# Substitutions in a minibinder designed against LolD

The target was LolD, the ATP-binding protein of the bacterial lipoprotein-releasing system. The site comprised a helix with exposed hydrophobic side chains and its flanking loops. All structures and binding effects described here came from computation rather than measurement.

Target sequence: MEGEIISIVGHSGSGKSTLLHILGLIDLPTSGRVLIGDKECSSSSDYELTELRKKHLGFIYQFHHLLPEFSAIENLKIANMVASESQLVKSEAELLELLGKFRLKDKANNYPSQLSGGERQRVAIARAMVNQPKVILADEPTGNLDRYNANVVLSLLLENVRKENIATIIVTHNMELAKKTDKVFLLENKEVGVIK

Starting binder (87 residues): MKLFEIFMKLLEAIRDNNEEEALKYLDMFDERVKKIAKRRGIEPVEFDVEEEKEKLVEIMRKLSGPDKMIAAFNKIQQLYYLALKQQ

Co-folded model of the target and the binder:
């Protein structure tokens, strides 16, 4: 459903990251099919898959992978440049506003080494949203954070994806965090069971 | 010129399919990253800049649009990590 936030819960080694990558069209499944709308993407060319990813998908990873030599706002500028047509490049004011939604406006010129783990993860989330994706795929988005910071980061993620009506899939092992989402699915033995 | 500005100019040249400018800024990027590595005491993995230039030109000629930009960015990011994070 558009704007729906779901979670997929499984333990380490359950195949949840693999499932997320197939849903993101990063890996092709060994068997089965991947459909977006009525189009089968598991047999699509690399060009078509790249267009779908560019237009529609944002990724949040457990490890932020920010470019250490670039400030928070510079990391956003690069992501915006790579994914955008030249006339769609966001202004510095627009990028600052986005950082402000994650309580980072006063940290915009800070480098990753000057940020806490929670702050770095919030920059990474803002980066995933910079090109206004239709879907965000998050792989353990708070997995490296203590409980307090994980709750803060998750609350900001959920608040912002709901405001922007972005469909969001979160893969996690933490059921307490998963129950804050709209629907929870359980992944066992590399199969997805519907919990409701 | 700061590393960020070089990086953005390189990406702009690639987007605009300007091979001459892209190779110019790749040279500047390589030089700047190596200076940063030296200042930090990091010993980067040696790579052949001329080989990497050929790979970038192949990307620019073979791909277009977002395919080109993503492939080029991944290549530049890989070179960045080799130069700065190997230690």
């Amino acid at each position: 459903m558009e704007g729906e936030i779901i979670s997929i819960v499984g333990h380490s080694g359950s195949g949840k990251s693999t499932l997320l990558h197939i849903l993101g069209l990063i890996d092709l499944p060994t068997s089965g099919r991947v459909l977006i709308g009525d189009k089968e993407c598991s047999s699509s060319s690399d060009y078509e898959l790249t267009e779908l990813r560019k237009k529609h998908l944002g990724f949040i990873y457990q490890f932020h992978h920010l470019l250490p030599e670039f400030s928070a706002i510079e990391n956003l500028k690069i992501a915006n440049m790579v994914a955008s047509e030249s006339q769609l490049v966001k202004s510095e004011a627009e990028l600052l506003e986005l950082l402000g939604k994650f309580r980072l406006k006063d940290k915009a010129n800070n480098y990753p080494s000057q940020l806490s783990g929670g702050e770095r993860q919030r920059v990474a989330i803002a980066r995933a949203m910079v090109n206004q994706p239709k879907v965000i795929l998050a792989d353990e988005p708070t997995g490296n954070l203590d409980r307090y910071n994980a709750n803060v980061v998750l609350s900001l993620l959920l608040e912002n994806v709901r405001k922007e009506n972005i469909a969001t899939i979160i893969v996690t092992h933490n059921m307490e965090l998963a129950k804050k989402t709209d629907k929870v699915f359980l992944l066992e033995n590399k199969e997805v069971g519907v919990i409701k | 010129m700061k590393l960020f500005e070089i990086f953005m100019k390189l990406l702009e040249a690639i987007r605009d399919n300007n091979e001459e400018e892209a190779l110019k800024y790749l040279d500047m990027f390589d030089e700047r990253v190596k200076k940063i590595a030296k200042r930090r005491g990091i010993e980067p993995v040696e790579f052949d800049v001329e080989e990497e230039k050929e790979k970038l030109v192949e990307i620019m000629r073979k791909l277009s649009g977002p395919d080109k930009m993503i492939a080029a960015f991944n290549k530049i990011q890989q070179l960045y990590y080799l130069a700065l994070k190997q230690q």

Initially, binder helices 1 and 4 covered target Phe70, Ile78, Met81 and Val82, while binder Arg40 and Tyr80 met target Glu69. All substitutions were in the binder. Each design was made from, and compared with, the best sequence so far, termed the parent sequence.

## K2R, P66V and K85H

Binder Pro66, in helix 4, lay against target Glu51 and Lys54; loop residue Lys2 and helix 4 residue Lys85 had no stable contacts. The predicted effect of the substitutions was to strengthen binding, and the design became the parent sequence. Arg2 formed a salt bridge with target Glu74 and a hydrogen bond to Tyr111, Val66 retained only target Lys54, and His85 made no stable contact. Arginine's long reach and multiple hydrogen-bond donors offered the likeliest explanation.

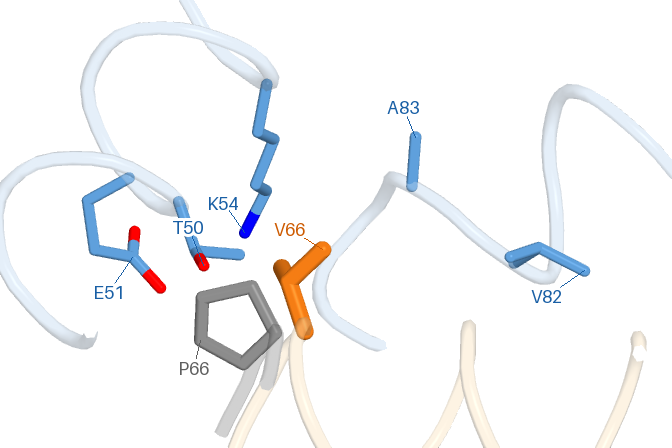
P66V near target Glu51 and Lys54, with the old side chain gray, the new one orange and target residues blue. Only one of the repeated predictions is pictured each time, with dashes for its possible hydrogen bonds; the text follows the consensus of the predictions, so the two can differ.

## F7Y, R15I and Q77H

In binder helix 1, Phe7 contacted target Phe70 and Ile78, and Arg15 contacted target Met81; Gln77 in helix 4 met target Leu67. Carrying these substitutions, the binder was predicted to attach far less firmly. No reliable pose emerged, so a penalty for burying the Tyr7 hydroxyl remained conjecture.

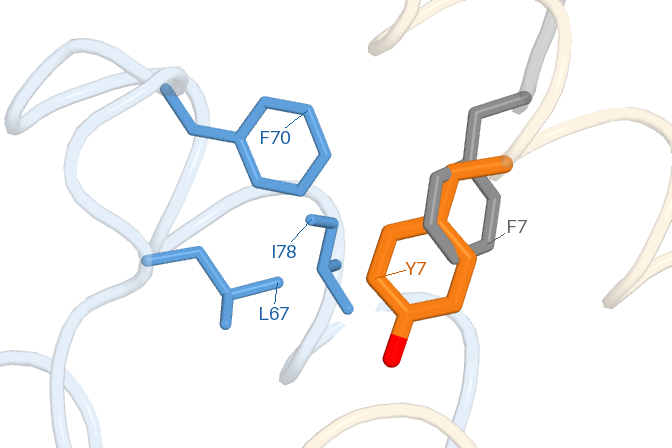
F7Y beside target Leu67, Phe70 and Ile78.

## D67E, I70M and L84V

Along binder helix 4, Asp67 touched target Thr50, while Ile70 and Leu84 grazed target Val82 and Glu69, respectively. The altered binder's modelled grip stayed about the same, and the parent sequence was retained. Met70 packed against target Val82, but Glu67 made only glancing contacts, Val84 made no stable ones, and binder Tyr80 lost its hydrogen bond to the target Glu69 backbone. Gains and losses may have cancelled.

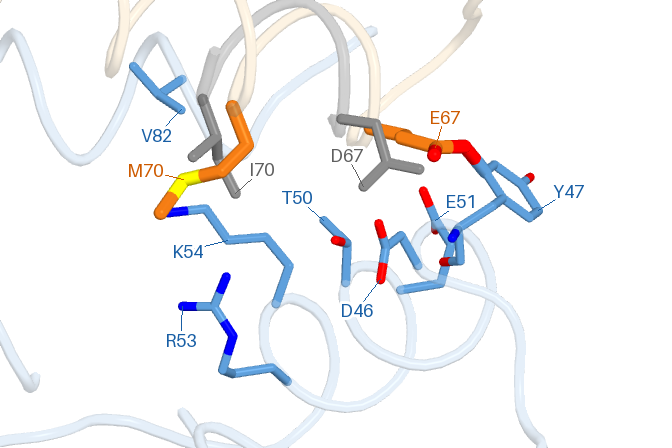
D67E and I70M near target Tyr47, Thr50, Glu51 and Val82.

## E12Q, V49M and E51R

Binder Glu12, in helix 1, rested on target Met81, whereas binder Val49 and Glu51, in helix 3, had no stable target contacts. In a word, the prediction was better, and these substitutions were carried forward. Gln12 kept the Met81 contact, the helix 3 residues still made none, and binder Arg40, Tyr80 and Leu84 gained interactions with target Glu69. The binder's more positive charge may have suited this glutamate-rich site.

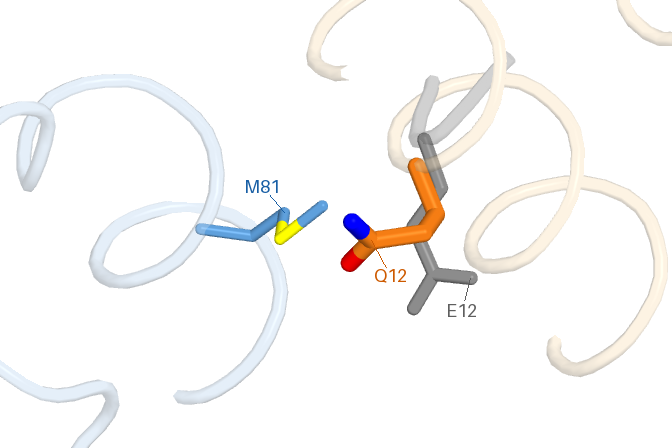
E12Q beside target Met81.

## R15Y, D67I and I70P

Binder Arg15 contacted target Met81 and hydrogen-bonded to its backbone. Binder Asp67 paired with target Lys54 near the like-charged Glu51, and binder Ile70 brushed target Val82. Set against the parent sequence, this variant was a weaker predicted binder. Tyr15 shifted to the backbone of target Glu85 and Ser86, Ile67 only skimmed target Thr50, and Pro70 met target Val82. The lost salt bridge and a proline within helix 4 were plausible costs.

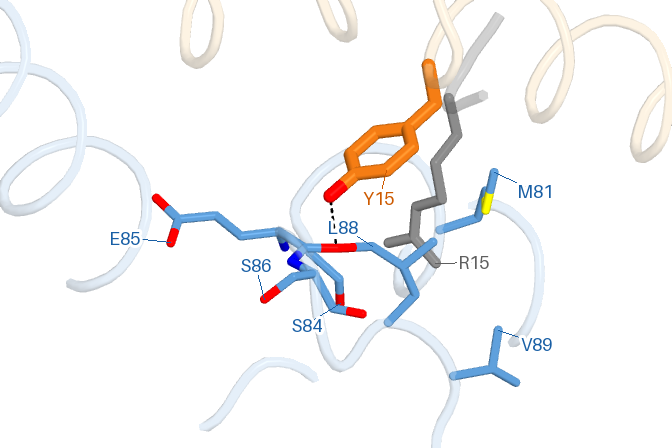
R15Y near target Met81, Glu85 and Ser86.

## R2K, F4W and F7M

Binder Arg2 engaged target Glu74 and Tyr111. In binder helix 1, Phe4 lay among target Phe70, Glu74, Lys77 and Ile78, and Phe7 touched Phe70 and Ile78. The computed effect was to weaken binding greatly. Trp4 kept the same neighbors, but Lys2 lost both partners and Met7 lost target Ile78. Positive charge alone thus appeared insufficient at position 2, although poorer hydrophobic packing could also have contributed.

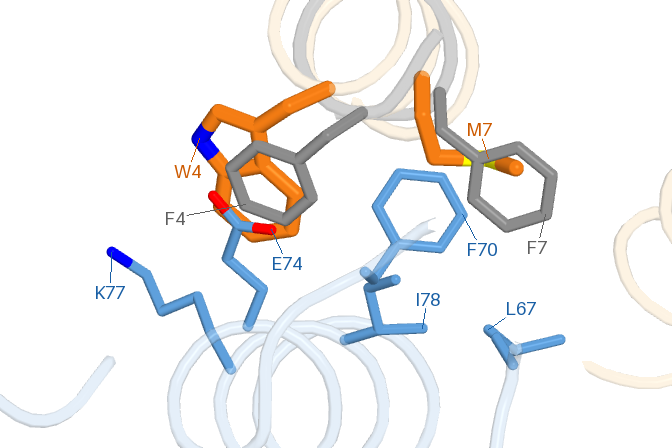
F4W and F7M against target Phe70, Glu74, Lys77 and Ile78.

## R2H, R40W and V66P

Binder Arg2 held target Glu74 and Tyr111, binder Arg40 in helix 2 paired with target Glu69, and binder Val66 grazed target Ala83 and Glu85. With these substitutions, the binder was expected to attach much less firmly. His2 had no stable partner, Trp40 moved to target Pro68, and Pro66 scarcely reached target Glu51. Removing the salt bridges to both Glu74 and Glu69 probably explained much of the decline.

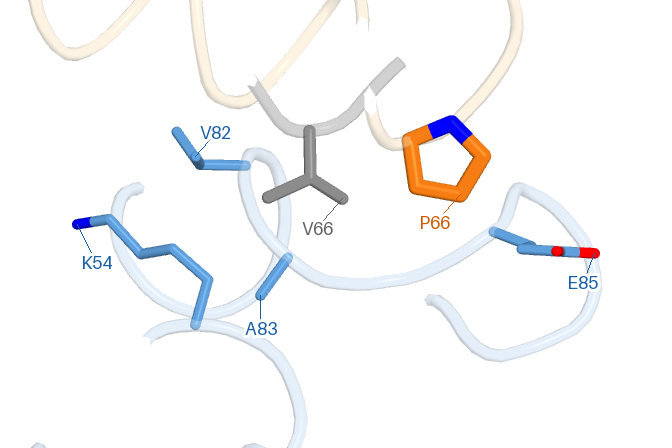
V66P near target Lys54, Val82, Ala83 and Glu85.

## F4M, F7Y and F73S

Binder Phe4 and Phe7 covered target Phe70 and Ile78, while Phe73 in helix 4 spanned target Leu67, Ile78 and Val82. The binder's predicted grip was loosened sharply by the changes. Met4 and Tyr7 preserved their predecessors' contacts, but Ser73 reached only target Val82. The small, polar serine likely left the hydrophobic center underfilled.

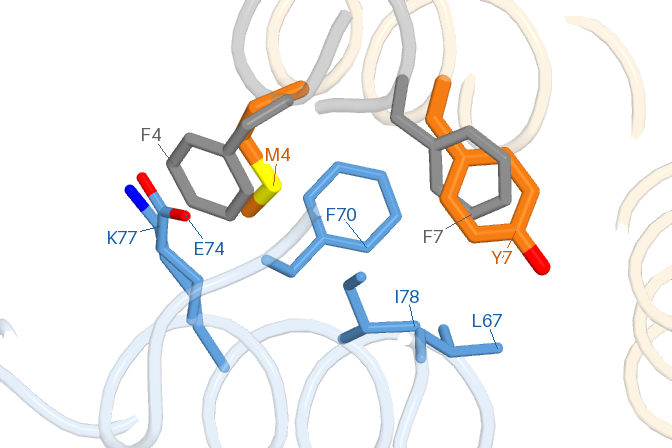
F4M and F7Y against target Phe70, Lys77 and Ile78.

## M8Q, V66A and I70Q

Binder Met8, in helix 1, bridged target Ile78 and Met81; binder Val66 and Ile70 lightly touched the target near Val82 and Ala83. The computed outcome was, in short, worse. Gln8 lost target Ile78, Ala66 and Gln70 met target Lys54, and binder Gln12 and Arg15 no longer packed on target Met81. A polar amide was probably a poor cover for this nonpolar surface.

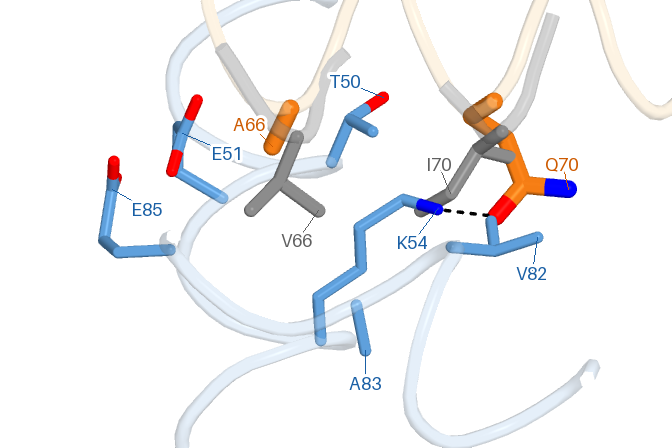
V66A and I70Q near target Lys54, Val82 and Ala83.

## G65H, V66N and F73Y

Binder loop residue Gly65 and neighboring Val66 brushed target Glu85, while binder Phe73 contacted target Leu67, Ile78 and Val82. Relative to the parent sequence, the variant was predicted to bind more weakly. His65 and Asn66 made no stable contacts, and both Tyr73 and binder Tyr80 lost target Leu67. The added hydroxyl may have unsettled the packing of helix 4.

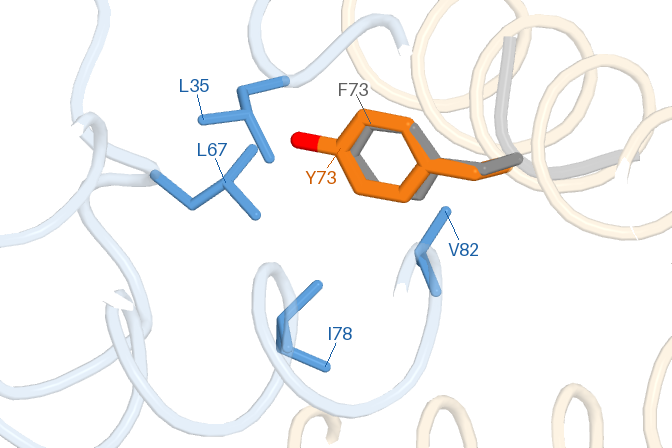
F73Y near target Leu67, Ile78 and Val82, with the old binder overlaid on the new pose.

## R40Y, V66H and Y80W

Binder Arg40 paired with target Glu69, and binder Val66 grazed target Ala83 and Glu85. Binder Tyr80, in helix 4, lay along target Leu67, Pro68 and Glu69, hydrogen-bonding to the last. Together the substitutions greatly weakened predicted binding. Tyr40 offered Glu69 a hydrogen bond in place of the salt bridge, and Trp80 added target Phe70 but lost the hydrogen bonds. His66 hydrogen-bonded to target Glu51 and Lys54, yet these peripheral gains apparently could not offset the losses at Glu69.

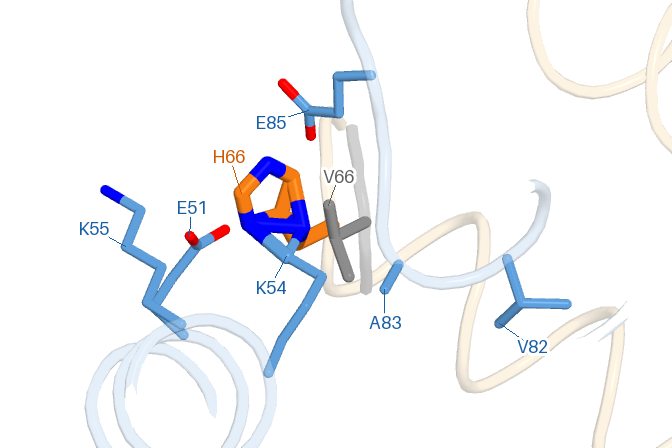
V66H near target Glu51, Lys54, Lys55 and Glu85.

## F7L, R32K and Y80R

Binder Phe7 contacted target Phe70 and Ile78, Arg32 in helix 2 had no stable partner, and Tyr80 lay along target Leu67 to Glu69. Carrying these substitutions, the binder was predicted to attach more firmly, and it became the parent sequence. Leu7 kept both hydrophobic contacts, Lys32 remained unengaged, and Arg80 traded the tyrosine's packing and hydrogen bonds for a salt bridge with target Glu69. Either charge pairing or a better fit of leucine could have been responsible.

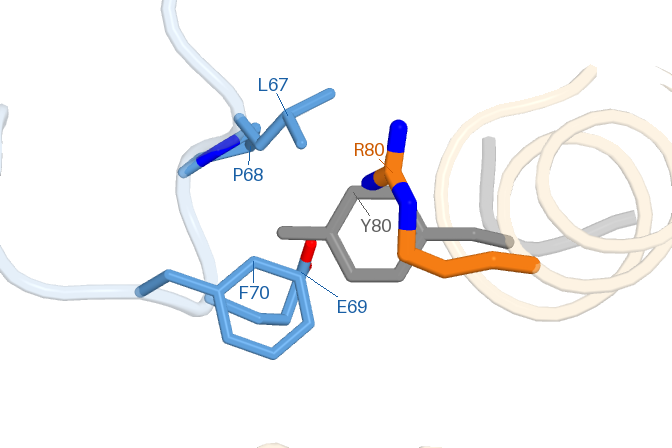
Y80R beside target Leu67, Pro68, Glu69 and Phe70.

## I36M, Q77M and R80Y

Binder Ile36, in helix 2, had no stable contact, binder Gln77 skimmed target Leu67, and binder Arg80 paired with target Glu69. The altered binder's computed grip was essentially unchanged, so the parent sequence stood. Met36 reached target Glu69, Met77 packed against target Leu67, and Tyr80 regained hydrogen bonds to Glu69. The Arg80 salt bridge therefore seemed replaceable, at least alongside this added packing.

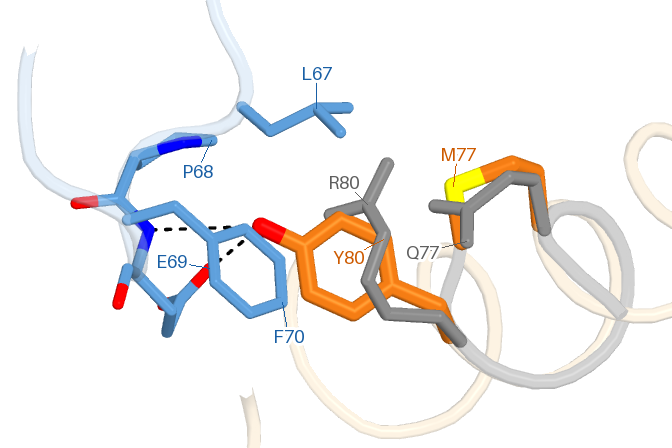
R80Y and Q77M near target Leu67, Pro68, Glu69 and Phe70.

## L7F, Q12V and L84A

Binder Leu7 touched target Phe70 and Ile78, Gln12 touched target Met81, and Leu84 touched target Glu69. Put briefly, the prediction was far worse. Phe7 kept both partners, but Val12 hardly reached Met81, Ala84 lost Glu69, and binder Arg15 lost its hydrogen bonds to the target Met81 and Ser84 backbone. Shorter side chains probably loosened both ends of the interface, although the return to phenylalanine may also have mattered.

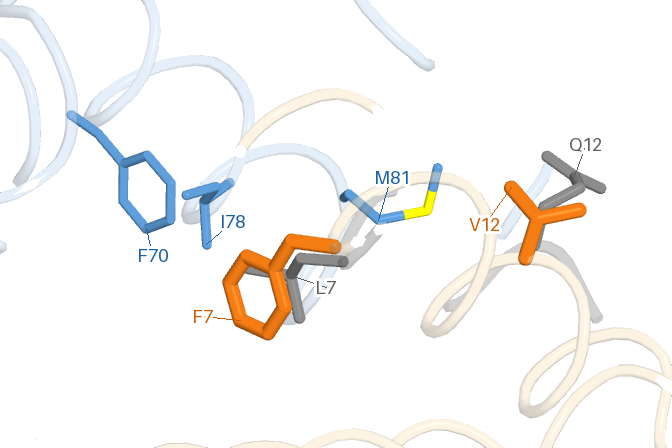
L7F and Q12V against target Phe70, Ile78 and Met81.

## L7P, Q12M and I70M

Binder Leu7 and Gln12 lay against target Phe70, Ile78 and Met81, while binder Ile70 grazed target Val82. Compared with the parent sequence, this was a far weaker predicted binder, and no dependable complex was obtained. Proline, which lacks a backbone amide hydrogen, may have distorted helix 1.

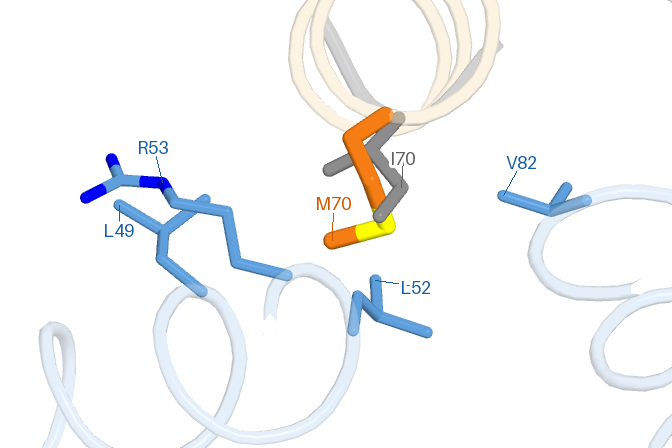
I70M near target Leu49, Leu52, Arg53 and Val82, with the variant overlaid on the earlier design's pose.

## F4T, R40Y and N74M

Binder Phe4 sat among target Phe70, Glu74, Lys77 and Ile78, binder Arg40 paired with target Glu69, and Asn74 in helix 4 had no stable contact. The modelled effect was to weaken binding severely, leaving no trustworthy pose. Losing an aromatic anchor and a salt bridge together was the probable cause.

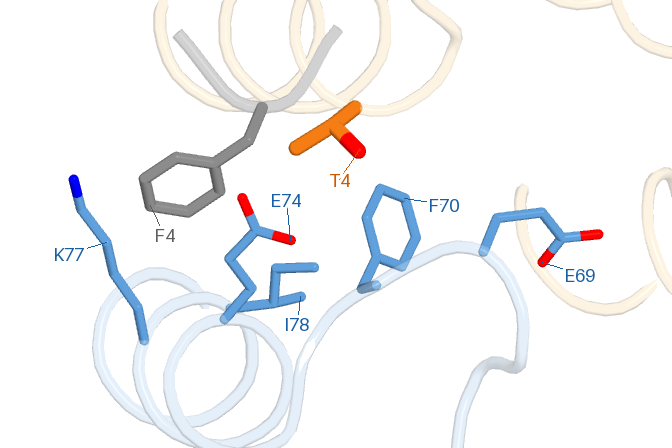
F4T near target Phe70, Glu74, Lys77 and Ile78.

## M8L, Q77L and R80K

Binder Met8 bridged target Ile78 and Met81, Gln77 brushed target Leu67, and Arg80 paired with target Glu69. With these substitutions, the binder was expected to attach less firmly. Lys80 kept the salt bridge and Leu77 packed against Leu67, but Leu8 turned to target Lys77, and binder Gln12 and Arg15 lost their packing on Met81. Methionine's unbranched length, rather than hydrophobicity alone, may have mattered at position 8.

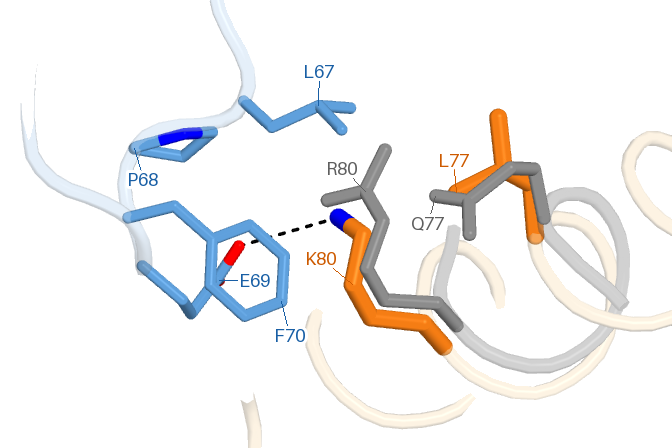
R80K and Q77L near target Leu67, Pro68 and Glu69.

## F4L, L11Y and R80F

Binder Phe4 covered target Phe70, Glu74, Lys77 and Ile78, Leu11 in helix 1 contacted target Met81 and Val82, and Arg80 paired with target Glu69. The binder's predicted grip was greatly loosened, and its pose could not be assigned with confidence. Crowding by Tyr11, reduced packing by Leu4 and the absence of a polar group on Phe80 were all possible reasons.

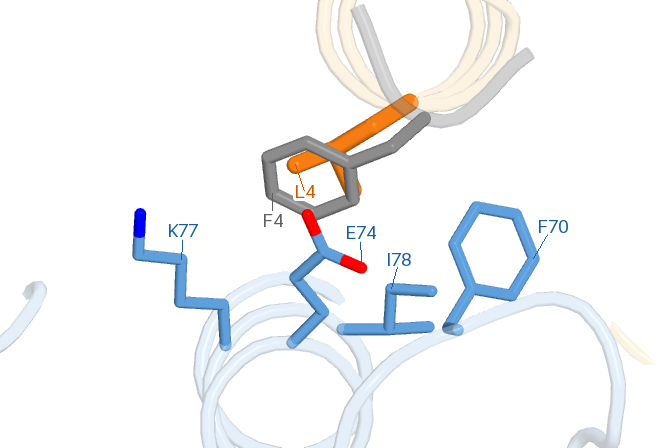
F4L near target Phe70, Glu74, Lys77 and Ile78.

## Final design and target preferences

The best design carried K2R, F7L, E12Q, R32K, V49M, E51R, P66V, Y80R and K85H. It was predicted to bind far better than the starting binder, with a confidently modelled interface.

Final binder: MRLFEILMKLLQAIRDNNEEEALKYLDMFDEKVKKIAKRRGIEPVEFDMEREKEKLVEIMRKLSGVDKMIAAFNKIQQLRYLALHQQ

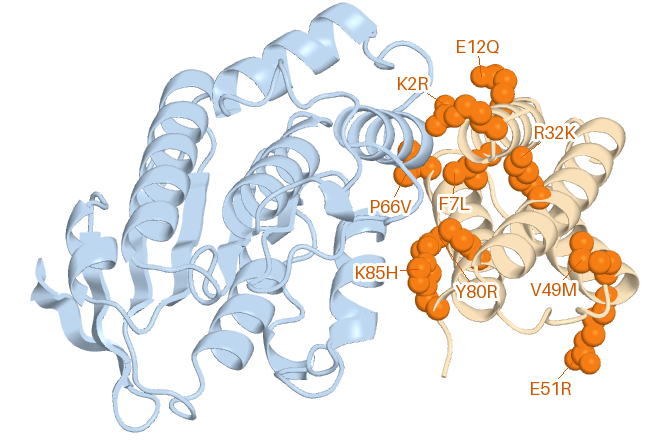
The final complex, with the target pale blue, the binder pale orange and side chains differing from the start shown as orange spheres.

Because substitutions were always combined, individual preferences remained inferences. The predictions favored close hydrophobic coverage of target Phe70, Ile78, Met81 and Val82 by binder Phe4, Leu7, Met8, Leu11 and Phe73. Every design replacing Phe4, Met8 or Phe73 fared worse.

Around this center, they favored long, hydrogen-bonding binder side chains: Arg2 for target Glu74 and Tyr111, Gln12 and Arg15 beside target Met81, and Arg40 for target Glu69. Binder position 80 accommodated arginine or tyrosine facing Glu69, with Leu84 and His85 in support. The predictions argued against introducing polar residues into the hydrophobic center, placing prolines within the contacting helices, or giving up the Glu69 and Glu74 salt bridges for peripheral contacts near target Glu51 and Lys54.